# A nanobody interface with a butterfly Ig-like domain-containing protein

Target sequence: MRLNKPQIRIVTSAITGHGTFNKHLFTIGVTDSPLCRACMGEEETAAHVLLKCPEVATYRAKHLGTPGSLSEVACNIKGLLSFFGEISWLE

Starting nanobody sequence: QVQLVESGGGLVQAGGSLRLSCAASGSTISYYNTGWYRQAPGKQRDFLAVIYSSGGIRYADSVKGRFTISRDNAKNTAYLQMNSLKVEDTAVYYCAAAALRGTDGPYWGQGTQVTVSS

Computed backbone of the complex, before any changes:
């Protein structure tokens, strides 16, 4: 599988739990809020987006099924990319 | 991009009411999920309420029954009606907007101070 730079960033972020999510970006001073852009009610972390966030649950089910952990998501790189592609977070 | 400006804050006695406004410009507010938040000195910013682009609404348990979020698409403005105010509601109140498919949000207003006196 050949990945471009945005795809490498989002895959690495999901696997490490850091990177392009607003909680991390807020911690390092890149954005002014840790807020989840989808649900607007929780901090945006890899675990929140990929496992819990209700506002992306339909897209999660479609592309990732019902993962119980980030480790499970890390085993499905194609599903991860199609999930973020559908919600337009790969740009 | 959307720009947000909060207004309607001020000093109010406990038990009173205020209506906050979040006026949007540069984009149509109904495209966004729009939320209200508050931050007291030395504390984290707390979620209060959100109105989704779909029209769905969610409240934090701490304000359910006292606060009402709404949106007027013709005026490009979201509102927070705050009733039965308590001293612990004293904070700077912020609105924010984000679209699920946006990559550079959420967008925040500058905040408006609400002070509830006993």
């Amino acid at each position: 599988m050949r990945l471009n730079k945005p795809q490498i960033r989002i895959v690495t972020s999901a696997i490490t739990g850091h990177g392009t999510f607003n909680k991390h970006l807020f911690t390092i001073g890149v954005t002014d809020s840790p807020l989840c852009r989808a649900c607007m009610g929780e901090e945006e972390t890899a675990a929140h987006v990929l496992l819990k966030c209700p506002e992306v649950a339909t897209y999660r089910a479609k592309h990732l099924g019902t993962p119980g952990s980030l480790s499970e998501v890390a085993c499905n790189i194609k599903g991860l990319l199609s999930f973020f592609g559908e919600i337009s977070w790969l740009e | 991009q959307v720009q947000l400006v909060e207004s309607g804050g001020g000093l109010v006695q406990a038990g009173g009411s205020l209506r906050l406004s979040c006026a949007a410009s540069g984009s149509t507010i109904s495209y966004y999920n729009t939320g209200w938040y508050r931050q007291a000195p030395g504390k984290q910013r707390d979620f209060l309420a959100v109105i989704y682009s779909s029209g769905g609404i969610r409240y934090a348990d701490s304000v359910k029954g006292r606060f009402t979020i709404s949106r007027d698409n013709a005026k490009n403005t979201a509102y927070l009606q705050m009733n039965s105010l308590k001293v612990e509601d004293t904070a700077v109140y912020y609105c924010a907007a984000a679209a699920l498919r946006g990559t550079d949000g959420p967008y925040w207003g500058q905040g408006t101070q609400v002070t509830v006196s006993s």

## The site

The target was an Ig-like domain-containing protein from Papilionoidea, possibly one domain of it, and the binder was a 118-residue nanobody, numbered sequentially. The starting design lay along a target loop running from S33 to G41. Binder framework residues Y37, F47 and W108 met target S33, L35, M40 and G41, while CDR1 and CDR2 formed hydrogen bonds to the loop's backbone. CDR3 reached across to target Y59, E86, I87 and W89.

All structures and effects on binding were a model's predictions, not measurements. Each step mutated the best design so far, called the template, and was judged against it.

## The CDR3 tip and the CDR1 edge

The first step combined L100→I and R101→S. Binder L100 had rested against target A38, Y59 and I87, with a backbone hydrogen bond to W89, and binder R101 had bonded to the backbone of target E86. Predicted binding was weaker than for the template. The variant could not be placed reliably on the target, and the two mutations could not yet be told apart.

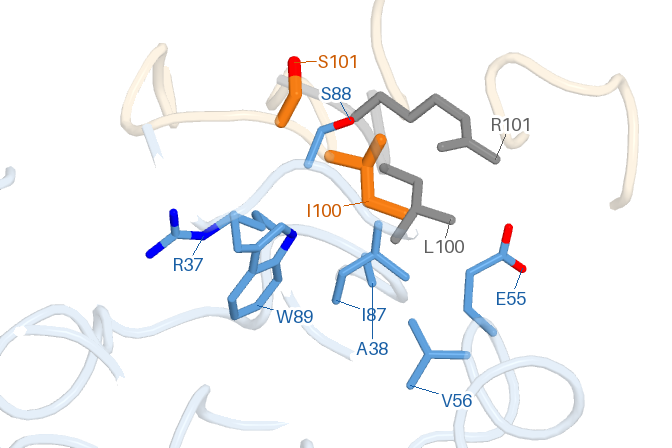
L100→I and R101→S near target A38, V56, I87 and W89, with old side chains in gray, new ones in orange and target residues in blue. These views use one predicted model apiece and draw its polar contacts as dashes; the text follows the consensus of the predictions, so the two can differ.

Next came N33→R and A98→Q. Binder N33 had hydrogen-bonded to the backbone of target A38, and binder A98 had sat against target R37 and M40. With both introduced, predicted affinity fell sharply. No dependable complex emerged, perhaps because one or both longer side chains crowded the target loop.

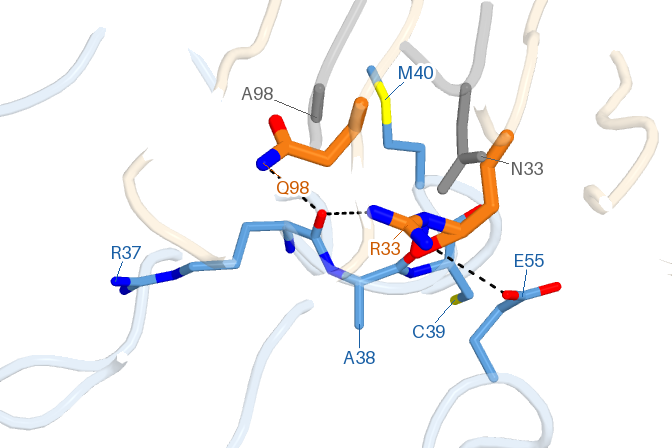
N33→R and A98→Q beside target R37, A38 and M40.

The third step paired N33→G, at the same contact with target A38, with A97→M, where the alanine had only grazed target M40. The pair seemed to do little to predicted binding, and the template was kept. Binder G33 bonded through its backbone to target E55, while M97 found no stable partner. Binder V50 shifted from target M40 to G41, binder Y52 traded its bond to target C39 for contact with P54, and binder Q44 reached target F26. These gains and losses may have canceled.

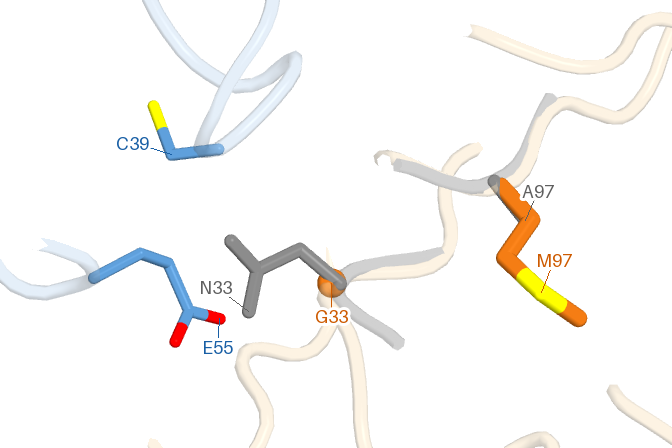
N33→G and A97→M with target C39 and E55, the old binder laid onto the new pose.

R101→S was then made alone, at the residue that bonded to the target's E86 backbone. Swapped into the template, it severely impaired predicted binding. The binding mode became uncertain, plausibly because a short, neutral serine could neither reach the target helix nor complement its acidic E86. This mutation could therefore have accounted for the loss in the first step.

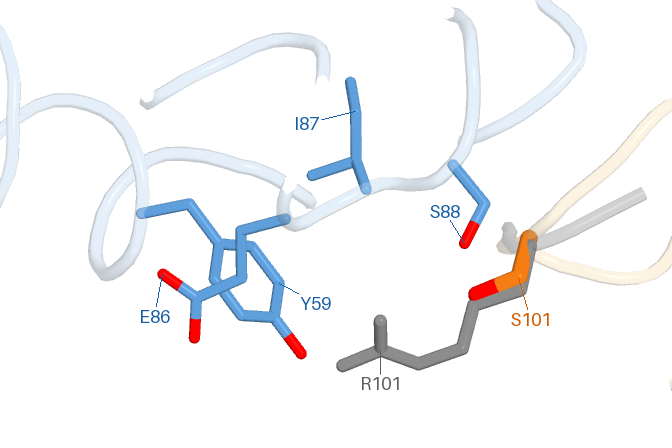
R101→S facing target Y59, E86, I87 and S88.

## CDR2 and CDR3 around the central target loop

The fifth step joined V50→I with L100→N. Binder V50 had touched target M40, and binder L100 had lain among target A38, Y59 and I87. Predicted binding was far weaker than for the template, with no trustworthy pose. A polar amide would suit the nonpolar surroundings of position 100 poorly, although the extra bulk at 50 could also have contributed.

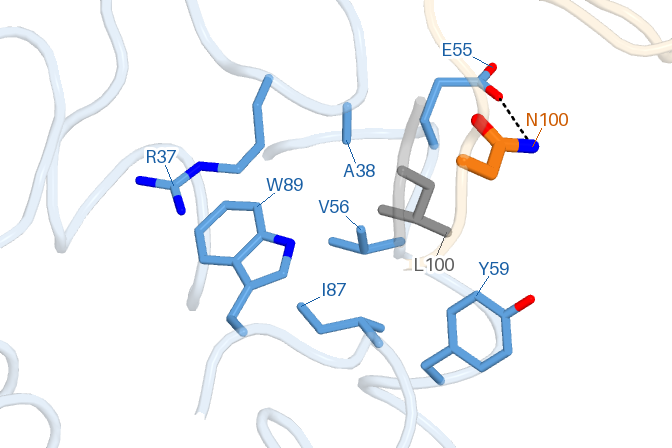
L100→N among target A38, V56, Y59 and I87.

Y52→I and R58→Y followed. Binder Y52 had lain against target C39 and E55 and bonded to the C39 backbone, whereas binder R58 had only brushed target C39 and G41. With these introduced, computed affinity dropped steeply, and the complex was poorly defined. Isoleucine lacks tyrosine's ring and hydroxyl, a likely cost, but its effect was not separated from that at 58.

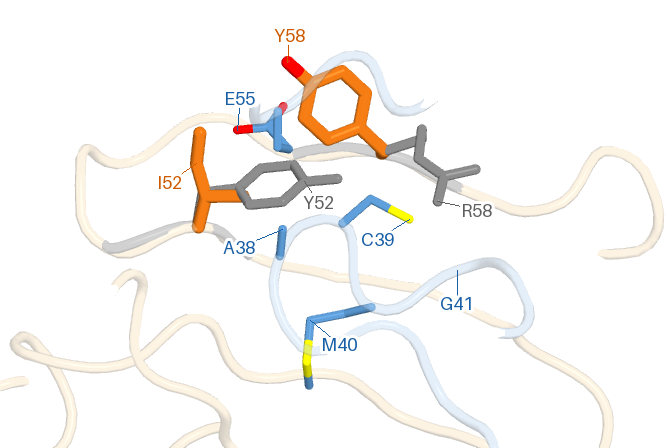
Y52→I and R58→Y near target C39, G41 and E55, the variant laid onto the earlier design's pose.

The seventh step made A99→M and D104→S. Binder A99 had been in marginal contact with target R37, and binder D104 had no consistent partner. The pair was predicted to help, and the variant became the template. Both new residues merely skimmed target R37, so the contacts did not explain the gain, and neither mutation could be credited alone.

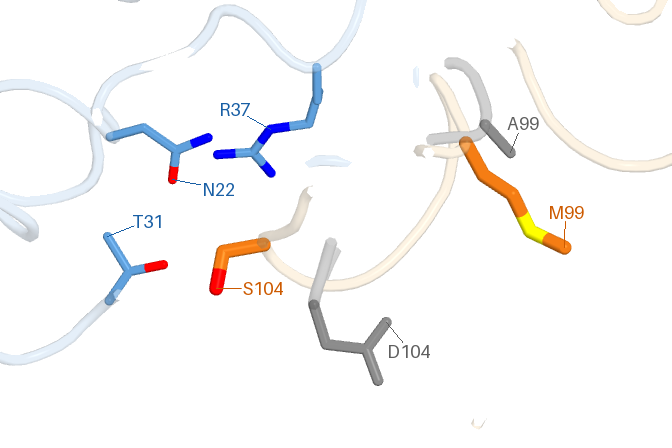
A99→M and D104→S with target N22, T31 and R37.

V50→E then altered the binder valine that lay against target M40. In the new template, it greatly impaired modelled binding and left no credible pose. Burying a carboxylate beside methionine probably cost the charged group its water without supplying a partner.

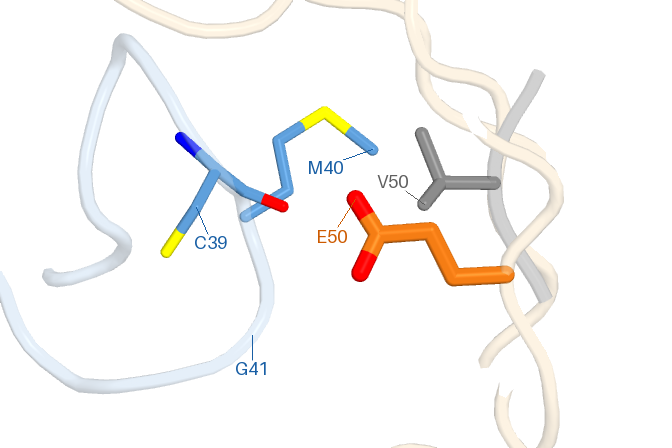
V50→E opposite target C39, M40 and G41.

The ninth step combined R58→N and L100→R. Binder R58 by now bonded to the backbone of target C39, and binder L100 still met target A38, Y59 and I87. Predicted binding was much weaker than for the template, and the variant could not be positioned with confidence. Either a lost bond at 58 or a charge forced into the nonpolar site at 100 might have been responsible.

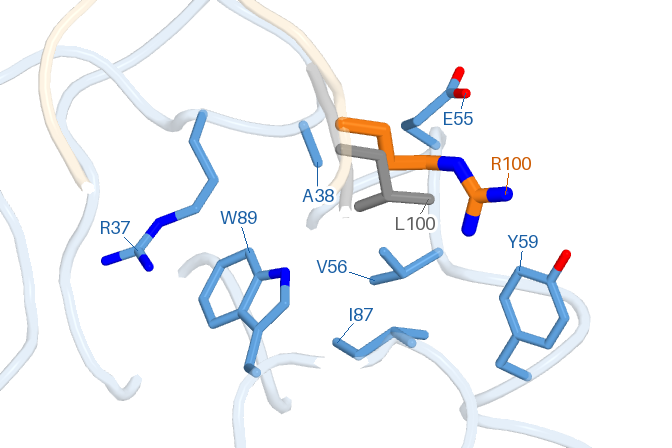
L100→R amid target A38, E55, Y59 and I87.

## CDR3 between target R37 and W89

A98→G and T103→A were made together. Binder A98 had pressed against target R37 and M40, while binder T103 had scarcely reached R37. With both introduced, predicted affinity rose, and this design became the template.

Binder G98 kept only slight contact, but the backbone of binder A103 bonded to target R37 and S88, and the residue also touched target E91. Binder M99 gained a backbone-to-backbone bond with target R37, which binder P106 now touched too. Binder L100 moved from target A38 to V56, and binder V50 lost target M40. The smaller residues may have let CDR3 settle close enough for its backbone to bond, though their separate shares were unknown.

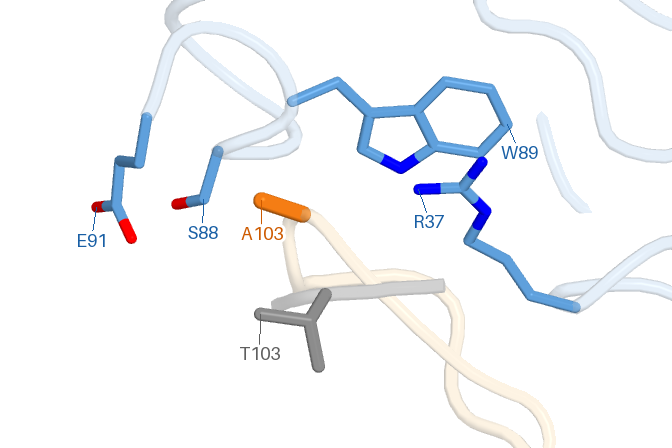
T103→A beside target R37, S88, W89 and E91.

The eleventh step was R101→K. The arginine by then bonded to target Y59 and the E86 backbone, and lay along E86 and I87. The mutation seemed to leave predicted binding about level, so arginine was retained. Lysine leaned on target Y59 and I87 without those bonds; binder V50 regained target M40, and binder A103 lost its bond to target S88. Set beside serine, this suggested that length and positive charge mattered more than any particular hydrogen bond.

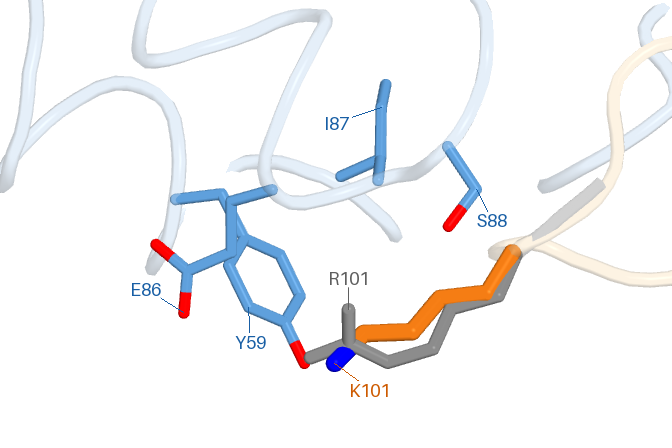
R101→K near target Y59, E86 and I87.

L100→I was next made alone, where the leucine touched target V56, Y59 and I87 and bonded through its backbone to target W89. Swapped into the template, it boosted predicted binding and was carried forward. Isoleucine kept the Y59, I87 and W89 contacts and exchanged V56 for E55, while binder V50 returned to target M40. Its branching nearer the backbone may have fitted the site better. The result further implicated R101→S in the first step, although the template had changed since then.

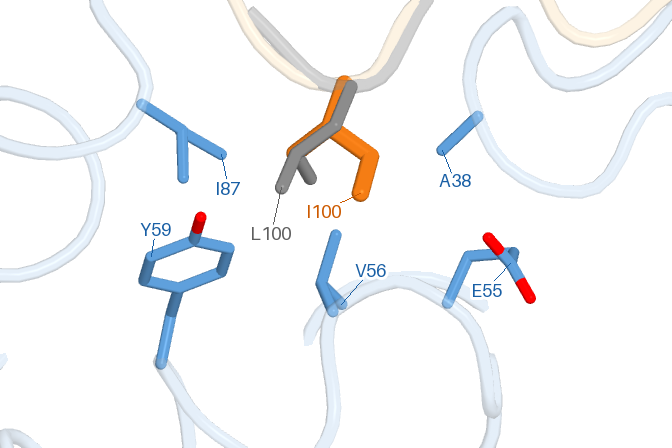
L100→I among target A38, E55, V56, Y59 and I87.

The thirteenth step paired G98→W with I100→Y. Binder G98 had lightly touched target R37 and M40, and binder I100 had rested against target E55, Y59 and I87. Predicted binding was far below the template's, and no convincing arrangement was found. One or both aromatic rings probably exceeded the available space.

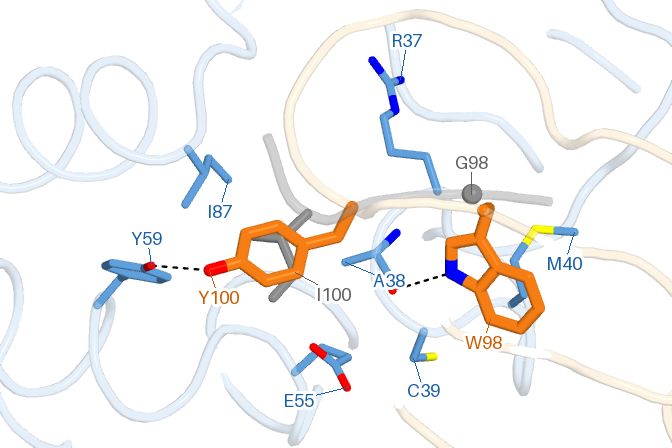
G98→W and I100→Y with target R37, M40, Y59 and I87.

## The flanks of CDR3 and neighboring loops

R101→M was then combined with G105→S. Binder R101 had bonded to target Y59 and the E86 backbone and formed a salt bridge with E86, while the backbone of binder G105 had bonded to target N22. With this pair introduced, expected affinity fell. Binder M101 lay against target I87 and S88, and S105 bonded to target T31 and D32 instead of N22. Binder I100 gained target A38, but binder A103 lost target S88 and E91. The missing charge or a displaced loop could each have explained the decline.

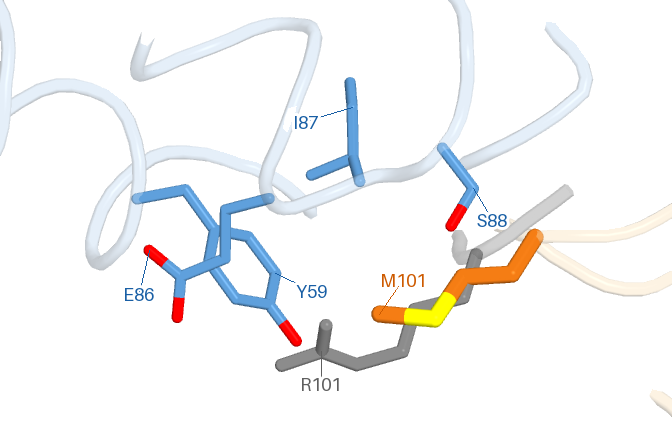
R101→M next to target Y59, E86, I87 and S88.

The fifteenth step, G105→W, altered only the glycine that bonded to target N22. It was predicted to hurt binding badly. The tryptophan met target T31 and binder I100 gained target A38, but binder M99, G102 and A103 all lost their backbone bonds to target R37. A side chain at 105 apparently disturbed the seating of CDR3, consistent with the losses at A103 when serine was present.

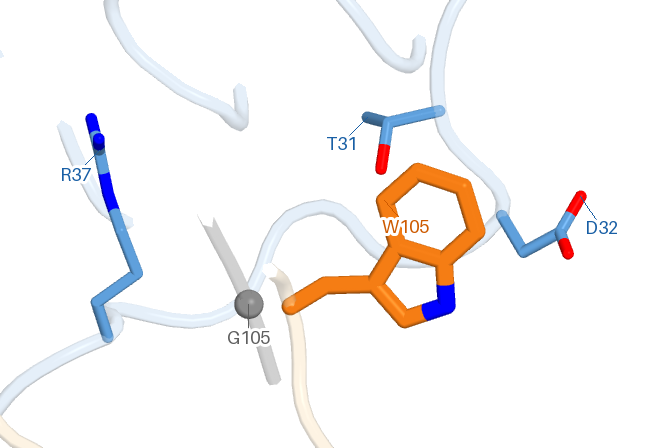
G105→W near target T31, D32 and R37.

Y52→R and G98→K came next. Binder Y52 had bonded to the target's C39 backbone and touched C39 and E55, and binder G98 had made faint contact with target R37 and M40. Placed in the template, they sharply impaired predicted binding, leaving the pose unresolved. Lysine may have been crowded or repelled by target R37, and arginine may have replaced the tyrosine ring poorly.

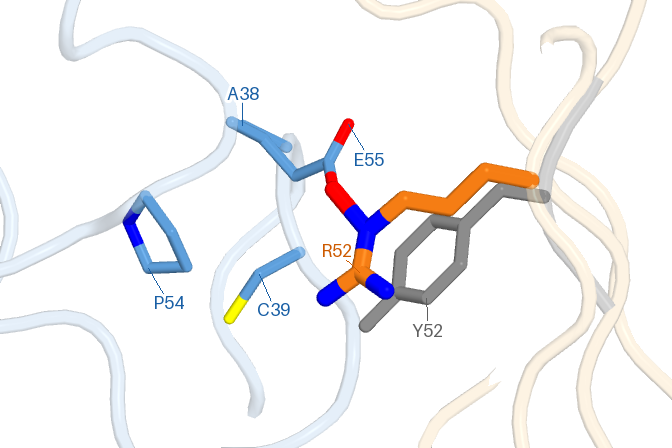
Y52→R beside target A38, C39, P54 and E55.

The seventeenth step made G35→S and G98→L. Both binder glycines had just reached target M40, and G98 also target R37. Predicted binding was far weaker than for the template, with no reliable placement. Light contact here may have reflected a gap too narrow for larger side chains, though neither position was tested alone.

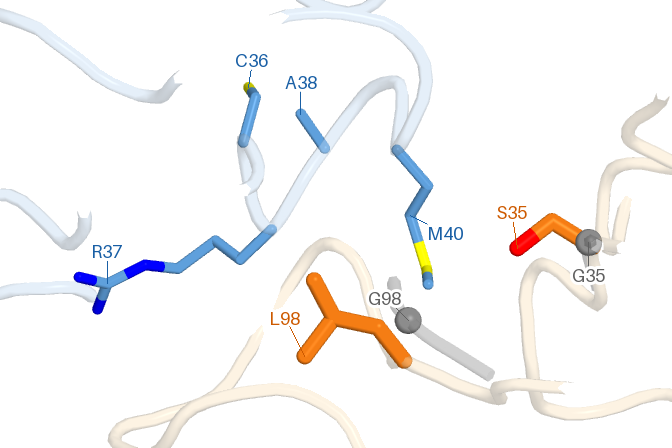
G35→S and G98→L with target C36, R37, A38 and M40.

## The interface as a whole

The best design came from the twelfth step and carried A98→G, A99→M, L100→I, T103→A and D104→S. Its predicted binding was far better than that of the start, and its interface was modelled with moderate confidence.

Final nanobody sequence: QVQLVESGGGLVQAGGSLRLSCAASGSTISYYNTGWYRQAPGKQRDFLAVIYSSGGIRYADSVKGRFTISRDNAKNTAYLQMNSLKVEDTAVYYCAAGMIRGASGPYWGQGTQVTVSS

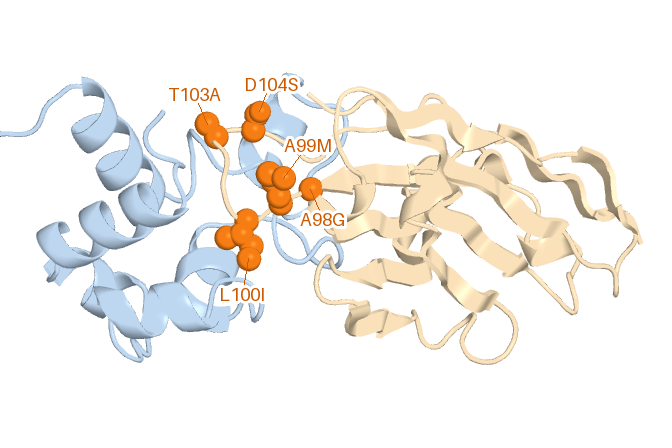
The whole final complex, with the target in pale blue, the binder in pale orange and side chains that differ from the start as orange spheres.

The predictions favored a CDR3 lying close enough for the backbone of binder residues 99, 102 and 103 to bond with target R37, with further bonds to target I87, S88 and W89. Small residues suited this arrangement: glycine at binder 98 and 105, and alanine at 103. Tryptophan at 105 was strongly disfavored, as was every variant with a residue larger than alanine at 98, although each of those carried a second mutation.

At the tip, the predictions favored isoleucine at binder 100 against target Y59 and I87; polar, charged and aromatic replacements appeared only in poorly performing pairs. Binder 101 was best served by a long, positive side chain near target E86, either arginine or lysine, and poorly by serine.

Along the target loop, the favored design kept a nonpolar valine at binder 50, where glutamate should be avoided, and a tyrosine at 52 against target C39 and E55. Binder N33 added hydrogen bonds but appeared replaceable by glycine in one paired variant. Binder Y37, F47, P106 and W108 covered the stretch from target S33 to G41 and were never varied, so their tolerance remained unknown.